The target is a DUF7352 domain-containing protein from Marinospirillum.

Target sequence: MKTVHKFRLECGGALNSLKLRKGFRLVHSEYLVTEKAVFVWIEVPLDLSLPEVQLKLRVFRTGEAIPRNFSYLSSAVDGFGPEAYHIYSLEAQDLVMGQVA

Starting antibody Fv, numbered sequentially along each chain: VH: DVQLQESGPSLVKPSQTLSLTCSVTGDSISNQVWSWIRKFPGNRLEYMGYVFSARLPKYNPSLKSRISITRDTSKNQYYLDLNSVTTEDTATYYCANLGGGYWGQGTLVTVSA VL: DIVLTQSPATLSVTPGNSVSLSCRASQSVGERLHWYQQKSHESPRLLIKYASQRMSGIPSRFRGRGRGTRFRLSINSVETEDFGMYFCQQSSSSPMTFGGGTKLEIK

Backbone model:
Amino acid sequence: MKTVHKFRLECGGALNSLKLRKGFRLVHSEYLVTEKAVFVWIEVPLDLSLPEVQLKLRVFRTGEAIPRNFSYLSSAVDGFGPEAYHIYSLEAQDLVMGQVA
Amino acid sequence: DVQLQESGPSLVKPSQTLSLTCSVTGDSISNQVWSWIRKFPGNRLEYMGYVFSARLPKYNPSLKSRISITRDTSKNQYYLDLNSVTTEDTATYYCANLGGGYWGQGTLVTVSA
Amino acid sequence: DIVLTQSPATLSVTPGNSVSLSCRASQSVGERLHWYQQKSHESPRLLIKYASQRMSGIPSRFRGRGRGTRFRLSINSVETEDFGMYFCQQSSSSPMTFGGGTKLEIK
């Protein structure tokens, strides 16, 4: 059994830490103008016996340099905007070179 | 200054493909969202869709089976292809970067036998 | 699709007077509502984005207000250059949609 939670992400280089039950999956991202922030919708297990982990996320604009220790998760592309927002997760130090485009 | 210019045929026959080019100067197209909009006789505006990258186009569902928006970053151009046109596709077509407030001058395309 | 209903369809005004244009959305668009001016034989000109954010170079006599389903564009002391069509546009839900427009004309 699962549910979907919505989380605010701060832009501008901030490292956002989300406490999530293991088995989570990002399902959507969007920039909400009323909140002036990027949001992510994350599917999480309802099984309370599963451990919680920290997911550390940073939001990048198109063309910004992305450090090699970040992996791509999602993009929030707004047809009106001029910009798009790209959400990357901070990887453990043991990871091979990231999946950055 | 960013400038957009539409080009292409002004007359297209029914059942053919309408193909337009937007040439962008003053900025690279690779970092932003680029849209097509059309204005029908009678002042009705319709958002057609956008392209951001080859993997991230998004189209108005009313046009989804007929529309393709693509780009060529080496030419700094993006394109509209609208298949199987009818006289109801007669409109002035605009390319635009909506959030930046940049619009081309518009090009009238007439669909007529 | 979100329908944007603009009223009135035509608004006649003597230069120097102030006017208010209405845009109503069929469902909430939050603040993702934008205003354009289009004069004869010209492309649309973005005046105000996100309900109230005036674009650079747009005179301060143009003001946008609203949230959710009800939006207004005010023009204080209308000038002769202001006559033309005005459209609202929403970017909250796909597909993005435009209102039917309000024609601002000289009385």
């Amino acid at each position: 059994m699962k549910t979907v939670h919505k989380f605010r992400l701060e832009c501008g280089g901030a490292l956002n830490s989300l406490k999530l039950r293991k088995g989570f999956r990002l399902v959507h991202s969007e920039y909400l103008v009323t909140e002036k922030a990027v949001f992510v919708w994350i599917e999480v297990p309802l099984d309370l016996s599963l451990p919680e982990v920290q997911l550390k996320l940073r939001v990048f604009r198109t063309g910004e340099a992305i450090p090699r220790n970040f992996s791509y998760l999602s993009s929030a592309v707004d047809g009106f905007g001029p910009e798009a927002y790209h959400i990357y997760s901070l990887e453990a130090q043991d990871l091979v070179m990231g999946q950055v485009a | 200054d960013v400038q957009l210019q539409e080009s292409g045929p002004s007359l297209v026959k029914p059942s053919q493909t309408l193909s337009l080019t937007c040439s962008v100067t003053g900025d690279s197209i690779s970092n932003q969202v680029w849209s097509w909009i059309r204005k029908f006789p009678g002042n009705r505006l319709e958002y057609m869709g956008y392209v951001f990258s080859a993997r991230l186009p998004k189209y108005n569902p009313s046009l989804k089976s007929r529309i393709s928006i693509t780009r060529d970053t080496s030419k700094n151009q993006y394109y509209l292809d609208l298949n199987s046109v009818t006289t109801e596709d007669t409109a002035t077509y605009y390319c635009a970067n909506l959030g930046g407030g940049y619009w081309g001058q518009g090009t009238l395309v007439t669909v007529s036998a | 699709d979100i329908v944007l209903t603009q009223s009135p369809a035509t608004l006649s005004v003597t230069p120097g007077n102030s006017v208010s244009l209405s845009c109503r959305a069929s469902q909430s668009v939050g603040e993702r509502l934008h205003w354009y001016q289009q004069k004869s034989h010209e492309s649309p000109r973005l005046l105000i984005k996100y309900a109230s954010q005036r674009m650079s170079g747009i005179p301060s006599r143009f003001r946008g207000r609203g949230r959710g389903t009800r939006f207004r564009l005010s023009i204080n002391s209308v000038e002769t250059e202001d006559f033309g069509m005005y459209f609202c546009q929403q970017s909250s839900s796909s597909p993005m949609t435009f209102g039917g427009g309000t024609k601002l004309e000289i009385k």

All structures and outcomes here are computed predictions, and none has been measured.

## Mutant 1

We begin with VH p.Val33Met/p.Phe52Tyr/p.Gly99Met and VL p.Met96Gln. VH Val33, VH Gly99 and VL Met96 meet the target's Gly79–Phe80 loop, while VH Phe52 rests on target Val77, Ala84 and His86. Predicted binding is reduced, so the starting design remains the parent sequence. No reliable binding mode emerges, leaving the cause open.

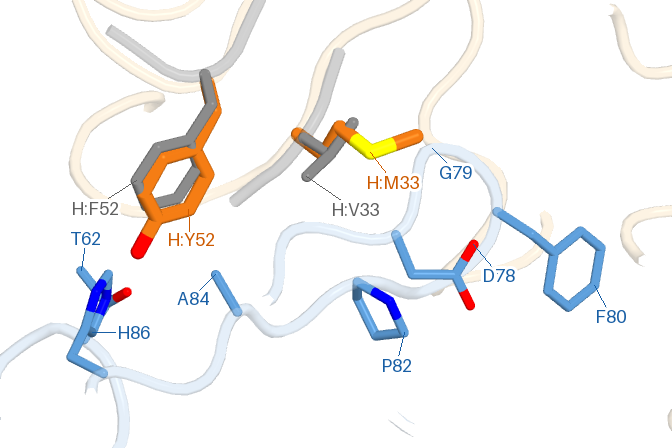
VH p.Val33Met/p.Phe52Tyr overlaid on the parent pose, with old side chains gray, new ones orange, and target residues including Gly79, Ala84 and His86 blue. The close-ups each come from a single predicted structure, whose polar contacts are dashed; the description keeps to bonds found in a majority of the models.

## Mutant 2

In VH p.Leu56Phe/p.Gly100Tyr, the outgoing CDR-H2 leucine has no stable contact and the CDR-H3 glycine only grazes target Pro82. The mutant outperforms in silico and becomes the parent sequence. VH Phe56 now lies against target Ser75 and VH Tyr100 against Pro82. VH Val33 gains target Gly81, while VL Leu46 loses Phe80. The rings probably cover surface the smaller residues could hardly reach, though their contributions cannot be separated.

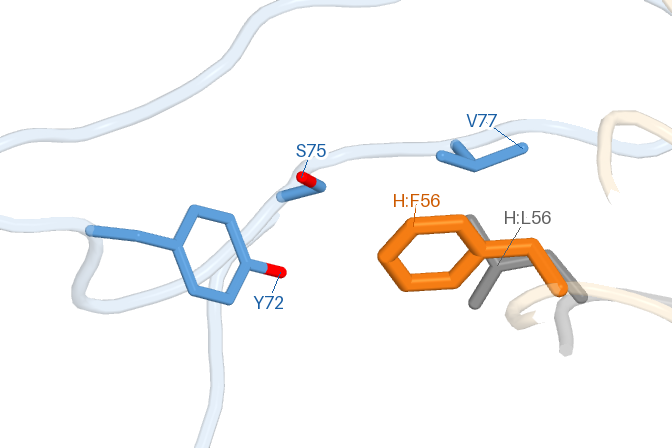
VH p.Leu56Phe beside target Tyr72, Ser75 and Val77.

## Mutant 3

Next come VH p.Gly99Asn/p.Tyr100His and VL p.His34Tyr/p.Ser91Thr. VH Tyr100 covers target Pro82, and the other three surround target Phe80, the glycine through a backbone hydrogen bond. The predicted effect is strongly negative. The complex is poorly defined, but three larger residues could crowd the pocket for Phe80.

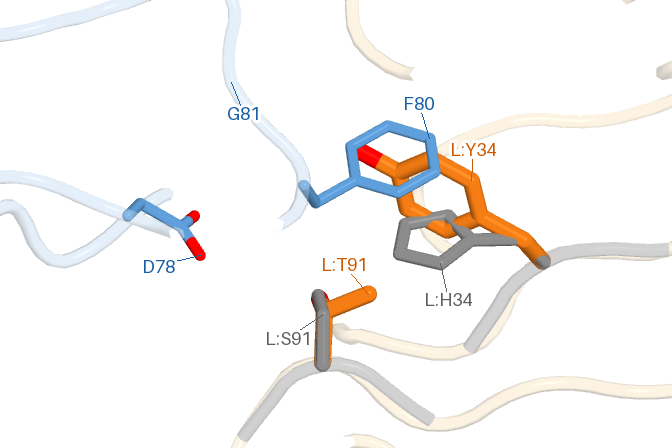
VL p.His34Tyr/p.Ser91Thr overlaid on the parent pose near target Asp78, Phe80 and Gly81.

## Mutant 4

VH p.Tyr50Pro/p.Phe52Ile removes two CDR-H2 rings that together cover target Thr62, Val77, Gly79, Ala84 and His86. This is expected to hurt binding. With no dependable structure, we can only suspect lost aromatic packing, or backbone strain from the proline.

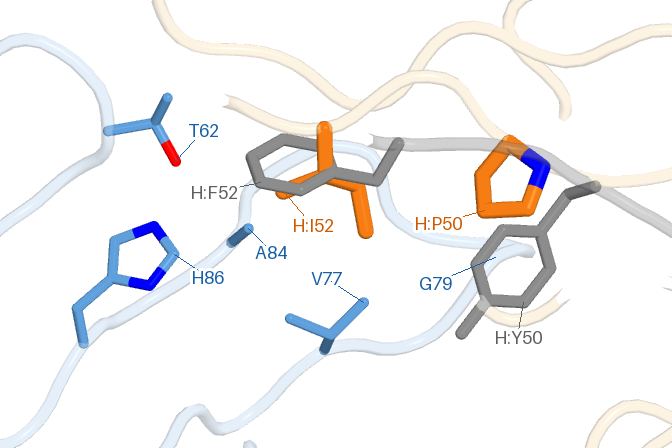
VH p.Tyr50Pro/p.Phe52Ile with target Val77, Gly79 and His86.

## Mutant 5

VH p.Ser35Ile/p.Leu98Asn replaces a serine that brushes target Gly79 and a leucine against target Phe80. The mutant is predicted to bind more weakly. Its placement is uncertain, although a polar amide is plausibly a poorer partner for a phenyl ring.

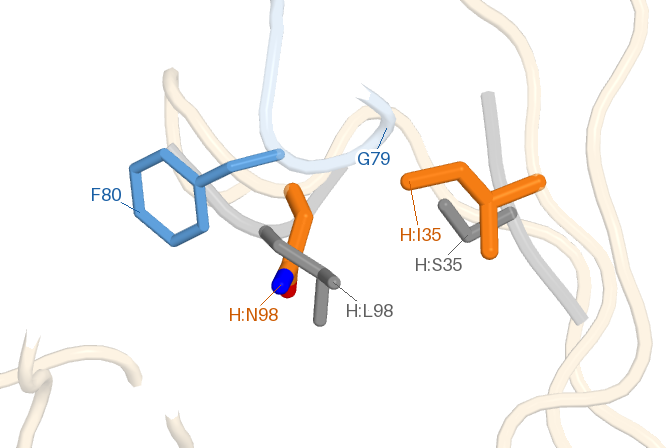
VH p.Ser35Ile/p.Leu98Asn near target Gly79 and Phe80.

## Mutant 6

VH p.Tyr50Phe/p.Phe52Leu/p.Asn97Gln/p.Gly99Lys changes both rings over target Val77, an asparagine skimming target Pro82, and the glycine bonded to target Phe80. It underperforms in silico. No convincing complex results, so contacts cannot tell us which substitution matters.

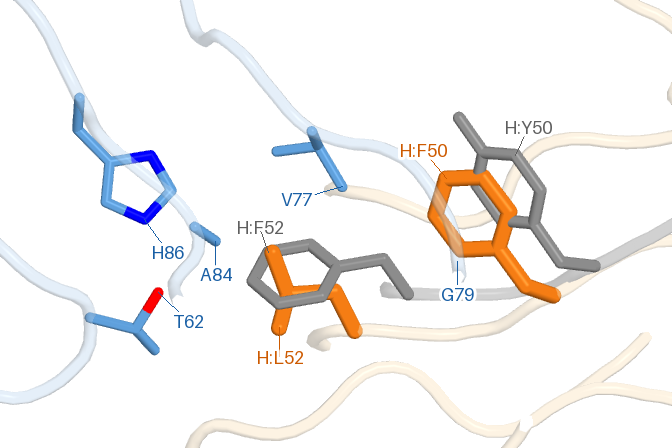
VH p.Tyr50Phe/p.Phe52Leu with target Val77, Gly79 and Ala84.

## Mutant 7

Here VH p.Tyr50Ile joins VL p.Arg32Leu/p.Gln89Tyr/p.Ser91Tyr. VH Tyr50 covers target Val77 and Gly79, and VL Arg32 makes a salt bridge to target Asp78 and a hydrogen bond to the Tyr31 backbone. VL Ser91 and, marginally, VL Gln89 touch target Phe80. Predicted binding is greatly reduced. The geometry is unresolved, but losing a charge pair and overfilling the pocket are both reasonable suspects.

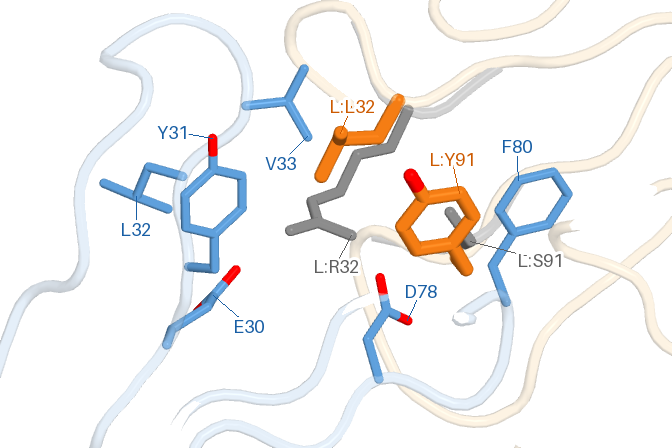
VL p.Arg32Leu/p.Ser91Tyr overlaid on the parent pose near target Tyr31, Asp78 and Phe80.

## Mutant 8

This mutant combines VH p.Phe56Trp/p.Leu98Gln/p.Gly99Asn with VL p.Tyr50Asp. VH Phe56 sits on target Ser75, and the others contact target Phe80, with VL Tyr50 also reaching target Val33. It underperforms badly in silico. There is no trustworthy pose, though polar replacements around Phe80 would probably erode its hydrophobic packing.

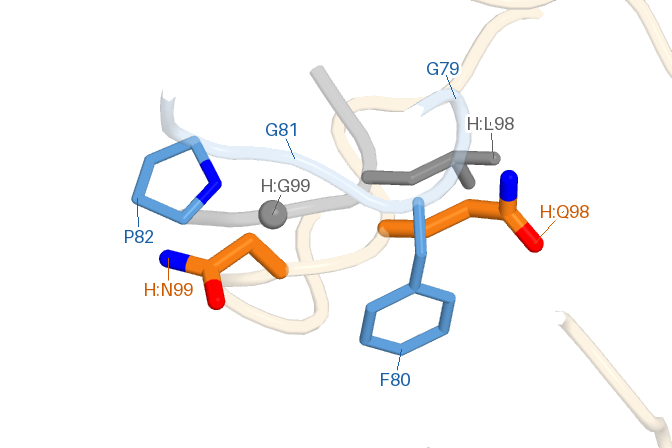
VH p.Leu98Gln/p.Gly99Asn along target Gly79 to Pro82.

## Mutant 9

VH p.Asn31Gln lengthens a residue on target Thr62, and VL p.Gln89Thr shortens one at the edge of target Phe80. The predicted effect is negative. VH Gln31 keeps Thr62, while VL Thr89 has no lasting contact. VH Ser35 gains a hydrogen bond to the target's Gly79 backbone, VH Tyr50 gains target Asp78, and VH Phe56 shifts from target Ser75 to Tyr72. These mixed changes do not explain the decline.

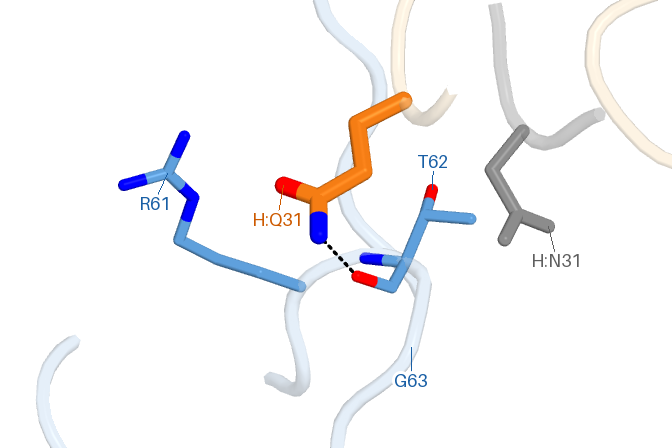
VH p.Asn31Gln beside target Arg61, Thr62 and Gly63.

## Mutant 10

VL p.Lys49Phe/p.Tyr50Asn alters a framework lysine on target Phe80 and the CDR-L2 tyrosine spanning target Val33 and Phe80. Predicted binding is reduced. The docking is ambiguous, but perhaps a ring one position earlier cannot replace that tyrosine.

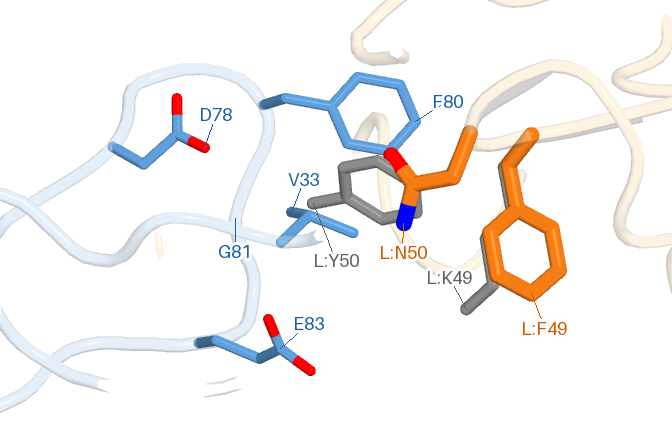
VL p.Lys49Phe/p.Tyr50Asn overlaid on the parent pose near target Val33 and Phe80.

## Mutant 11

VH p.Leu98Glu and VL p.Ser91Phe both replace residues against target Phe80. The pair is expected to hurt binding severely. No clear pose is found; burying a carboxylate or forcing in another ring could each be costly.

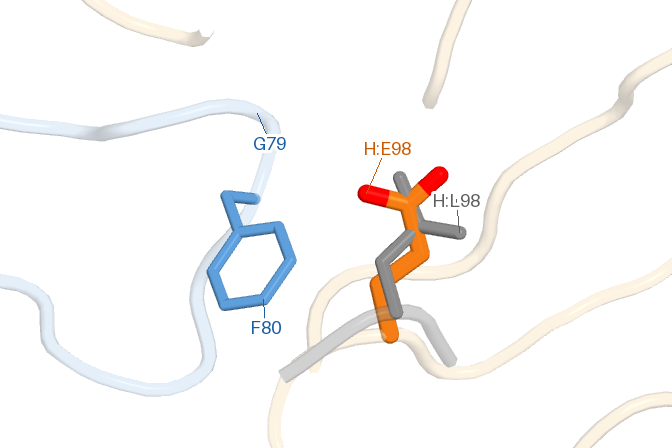
VH p.Leu98Glu overlaid on the parent pose near target Gly79 and Phe80.

## Mutant 12

Now take VH p.Pro57Thr/p.Lys58Arg with VL p.Arg32Lys/p.Gln53Met. Of the old residues, only VL Arg32 steadily engages the target, at Asp78 and Tyr31. Predicted binding is improved, making this the parent sequence. VL Lys32 trades those partners for a salt bridge to target Glu30, and VL Met53 reaches target Val33. Neither new VH residue makes stable contact, but VH Val33, Ser35 and Tyr50 gain target Pro82, Gly79 and Asp78 respectively, while VL Glu31 loses target Thr34. The new charge pair and added nonpolar packing may both contribute.

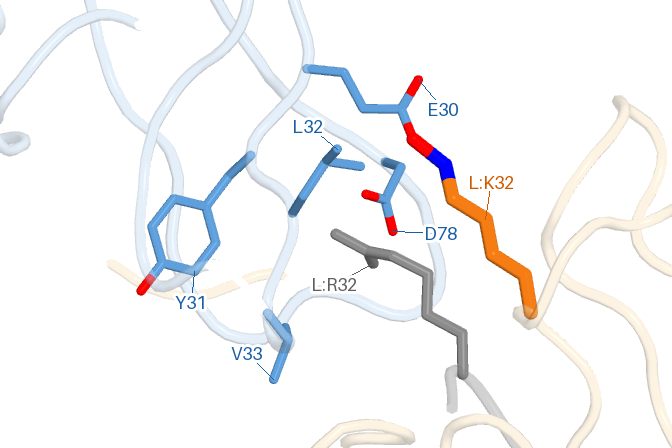
VL p.Arg32Lys with target Glu30, Tyr31 and Asp78.

## Mutant 13

VH p.Phe56Tyr adds a hydroxyl to the ring on target Ser75 and Val77, and VL p.Lys32Leu replaces the partner of target Glu30. The mutant is predicted to bind far more weakly. VH Tyr56 keeps its packing and adds hydrogen bonds to target Tyr72 and the Ser75 backbone. VL Leu32 touches target Val33, which VL Met53 releases, and VH Val33 loses target Pro82. The missing salt bridge seems the likeliest cause, although it is not isolated.

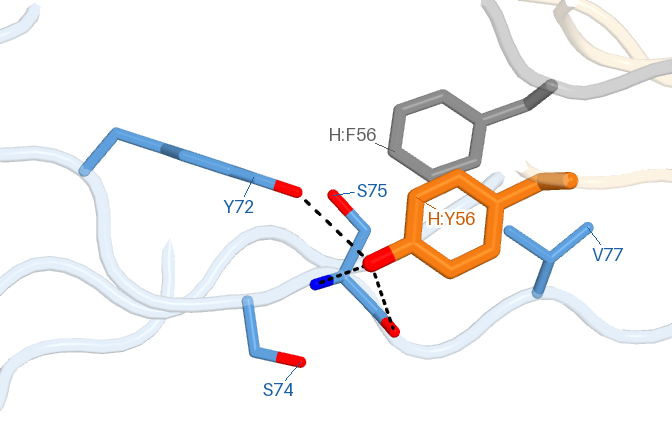
VH p.Phe56Tyr beside target Tyr72, Ser75 and Val77.

## Mutant 14

In CDR-H1, VH p.Asn31Leu/p.Gln32Ser replaces an asparagine that contacts target Thr62 and hydrogen-bonds to its backbone, and a glutamine grazing target Pro82. The predicted effect is positive, and both substitutions enter the parent sequence. VH Leu31 meets Thr62 without the hydrogen bond, VH Ser32 still grazes Pro82, and VH Val33 loses its packing against target Gly81 and Pro82. Leucine may suit the threonine methyl group, but the contacts offer no clear explanation.

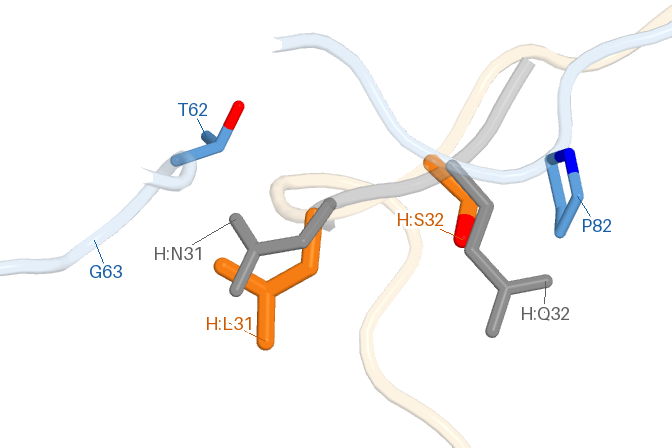
VH p.Asn31Leu/p.Gln32Ser with target Thr62, Gly63 and Pro82.

## Mutant 15

VH p.Phe56Gln exchanges the ring on target Ser75 and Val77 for an amide, while VL p.Ser91Leu enlarges a neighbour of target Phe80. Predicted binding is sharply reduced. The arrangement is uncertain, but every larger residue tried at VL position 91 accompanies a large decline, which suggests little spare room.

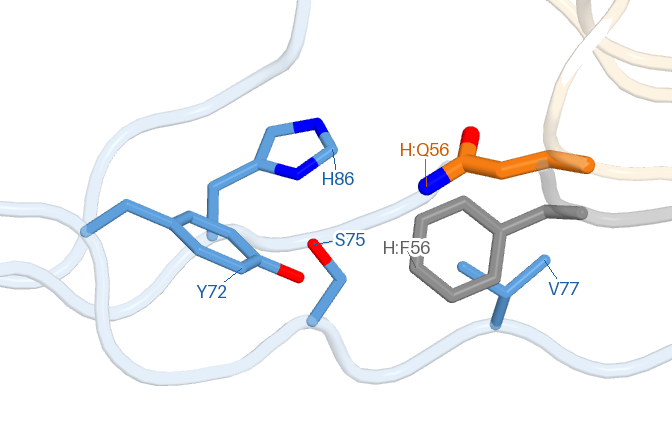
VH p.Phe56Gln overlaid on the parent pose near target Ser75 and Val77.

## Mutant 16

VH p.Ser53Asp comes with VL p.Glu31Asn/p.Ala51Val/p.Pro95Ser. Only VL Glu31 has a steady contact, lying against target Thr34 again in the current parent sequence. The mutant is predicted to bind more tightly and is carried forward. VL Asn31 hydrogen-bonds to Thr34, plausibly because a short amide fits that helical site. The other three still lack stable contacts, though indirect effects are possible.

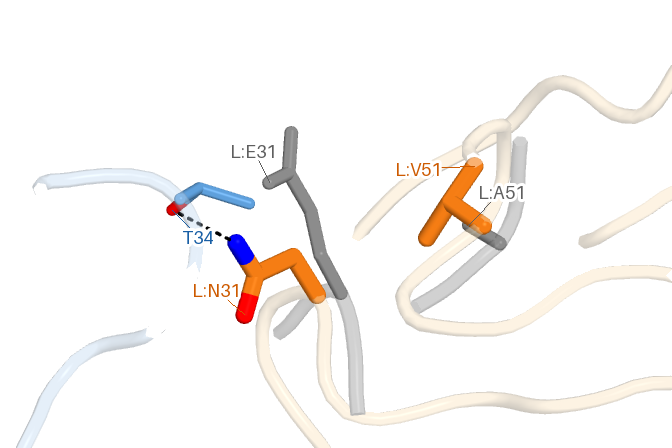
VL p.Glu31Asn/p.Ala51Val with target Thr34.

## Mutant 17

VH p.Leu98Tyr and VL p.His34Val enlarge one residue against target Phe80 and shrink another. The combination underperforms in silico. The pose changes, with VH Tyr98 on target Pro82 and VL Val34 lacking a steady partner, so the pocket probably no longer holds Phe80 as before.

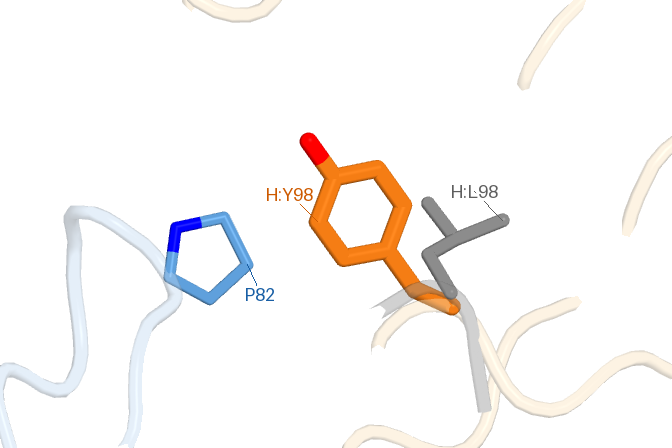
VH p.Leu98Tyr near target Pro82, with the parent binder overlaid on the new pose.

## What the predictions favor

The best design is mutant 16, which also carries the substitutions of mutants 2, 12 and 14. It far outperforms the starting design in silico, and its interface is confidently modelled.

Final sequence: VH: DVQLQESGPSLVKPSQTLSLTCSVTGDSISLSVWSWIRKFPGNRLEYMGYVFDARFTRYNPSLKSRISITRDTSKNQYYLDLNSVTTEDTATYYCANLGYGYWGQGTLVTVSA VL: DIVLTQSPATLSVTPGNSVSLSCRASQSVGNKLHWYQQKSHESPRLLIKYVSMRMSGIPSRFRGRGRGTRFRLSINSVETEDFGMYFCQQSSSSSMTFGGGTKLEIK

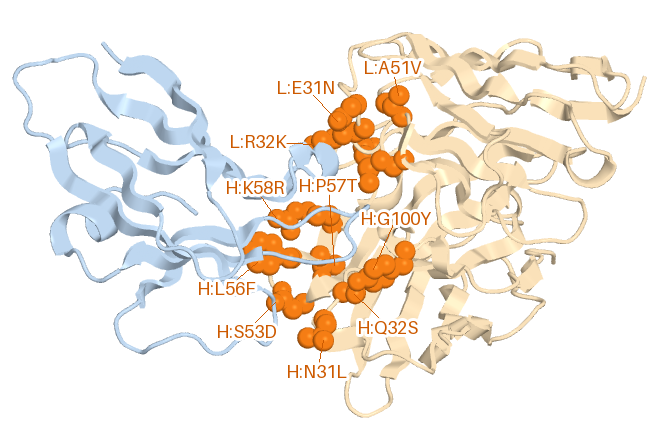
The final complex, with the target pale blue, the binder pale orange, and side chains that differ from the start as orange spheres.

Above all, the predictions favor preserving the pocket around target Phe80. It is lined by VH Leu98 and by VL His34, Lys49, Tyr50, Ser91 and Met96, while VH Gly99 and Val33 hold the target loop through backbone hydrogen bonds. Beside it, they favor aromatic side chains: VH Tyr50, Phe52 and Phe56 around target Val77, and VH Tyr100 on target Pro82, with a hydrogen bond to Glu83.

At the rim, the preferred pattern is a positive VL Lys32 facing target Glu30, a hydrogen-bonding VL Asn31 at target Thr34, and nonpolar VL Met53 and VH Leu31 on target Val33 and Thr62 respectively.

Because the substitutions always come in groups, these individual preferences are inferences. With that caution, the predictions argue against enlarging VL Ser91 or VH Gly99, putting polar or charged groups at VH position 98, stripping the CDR-H2 rings, or removing the positive charge at VL position 32.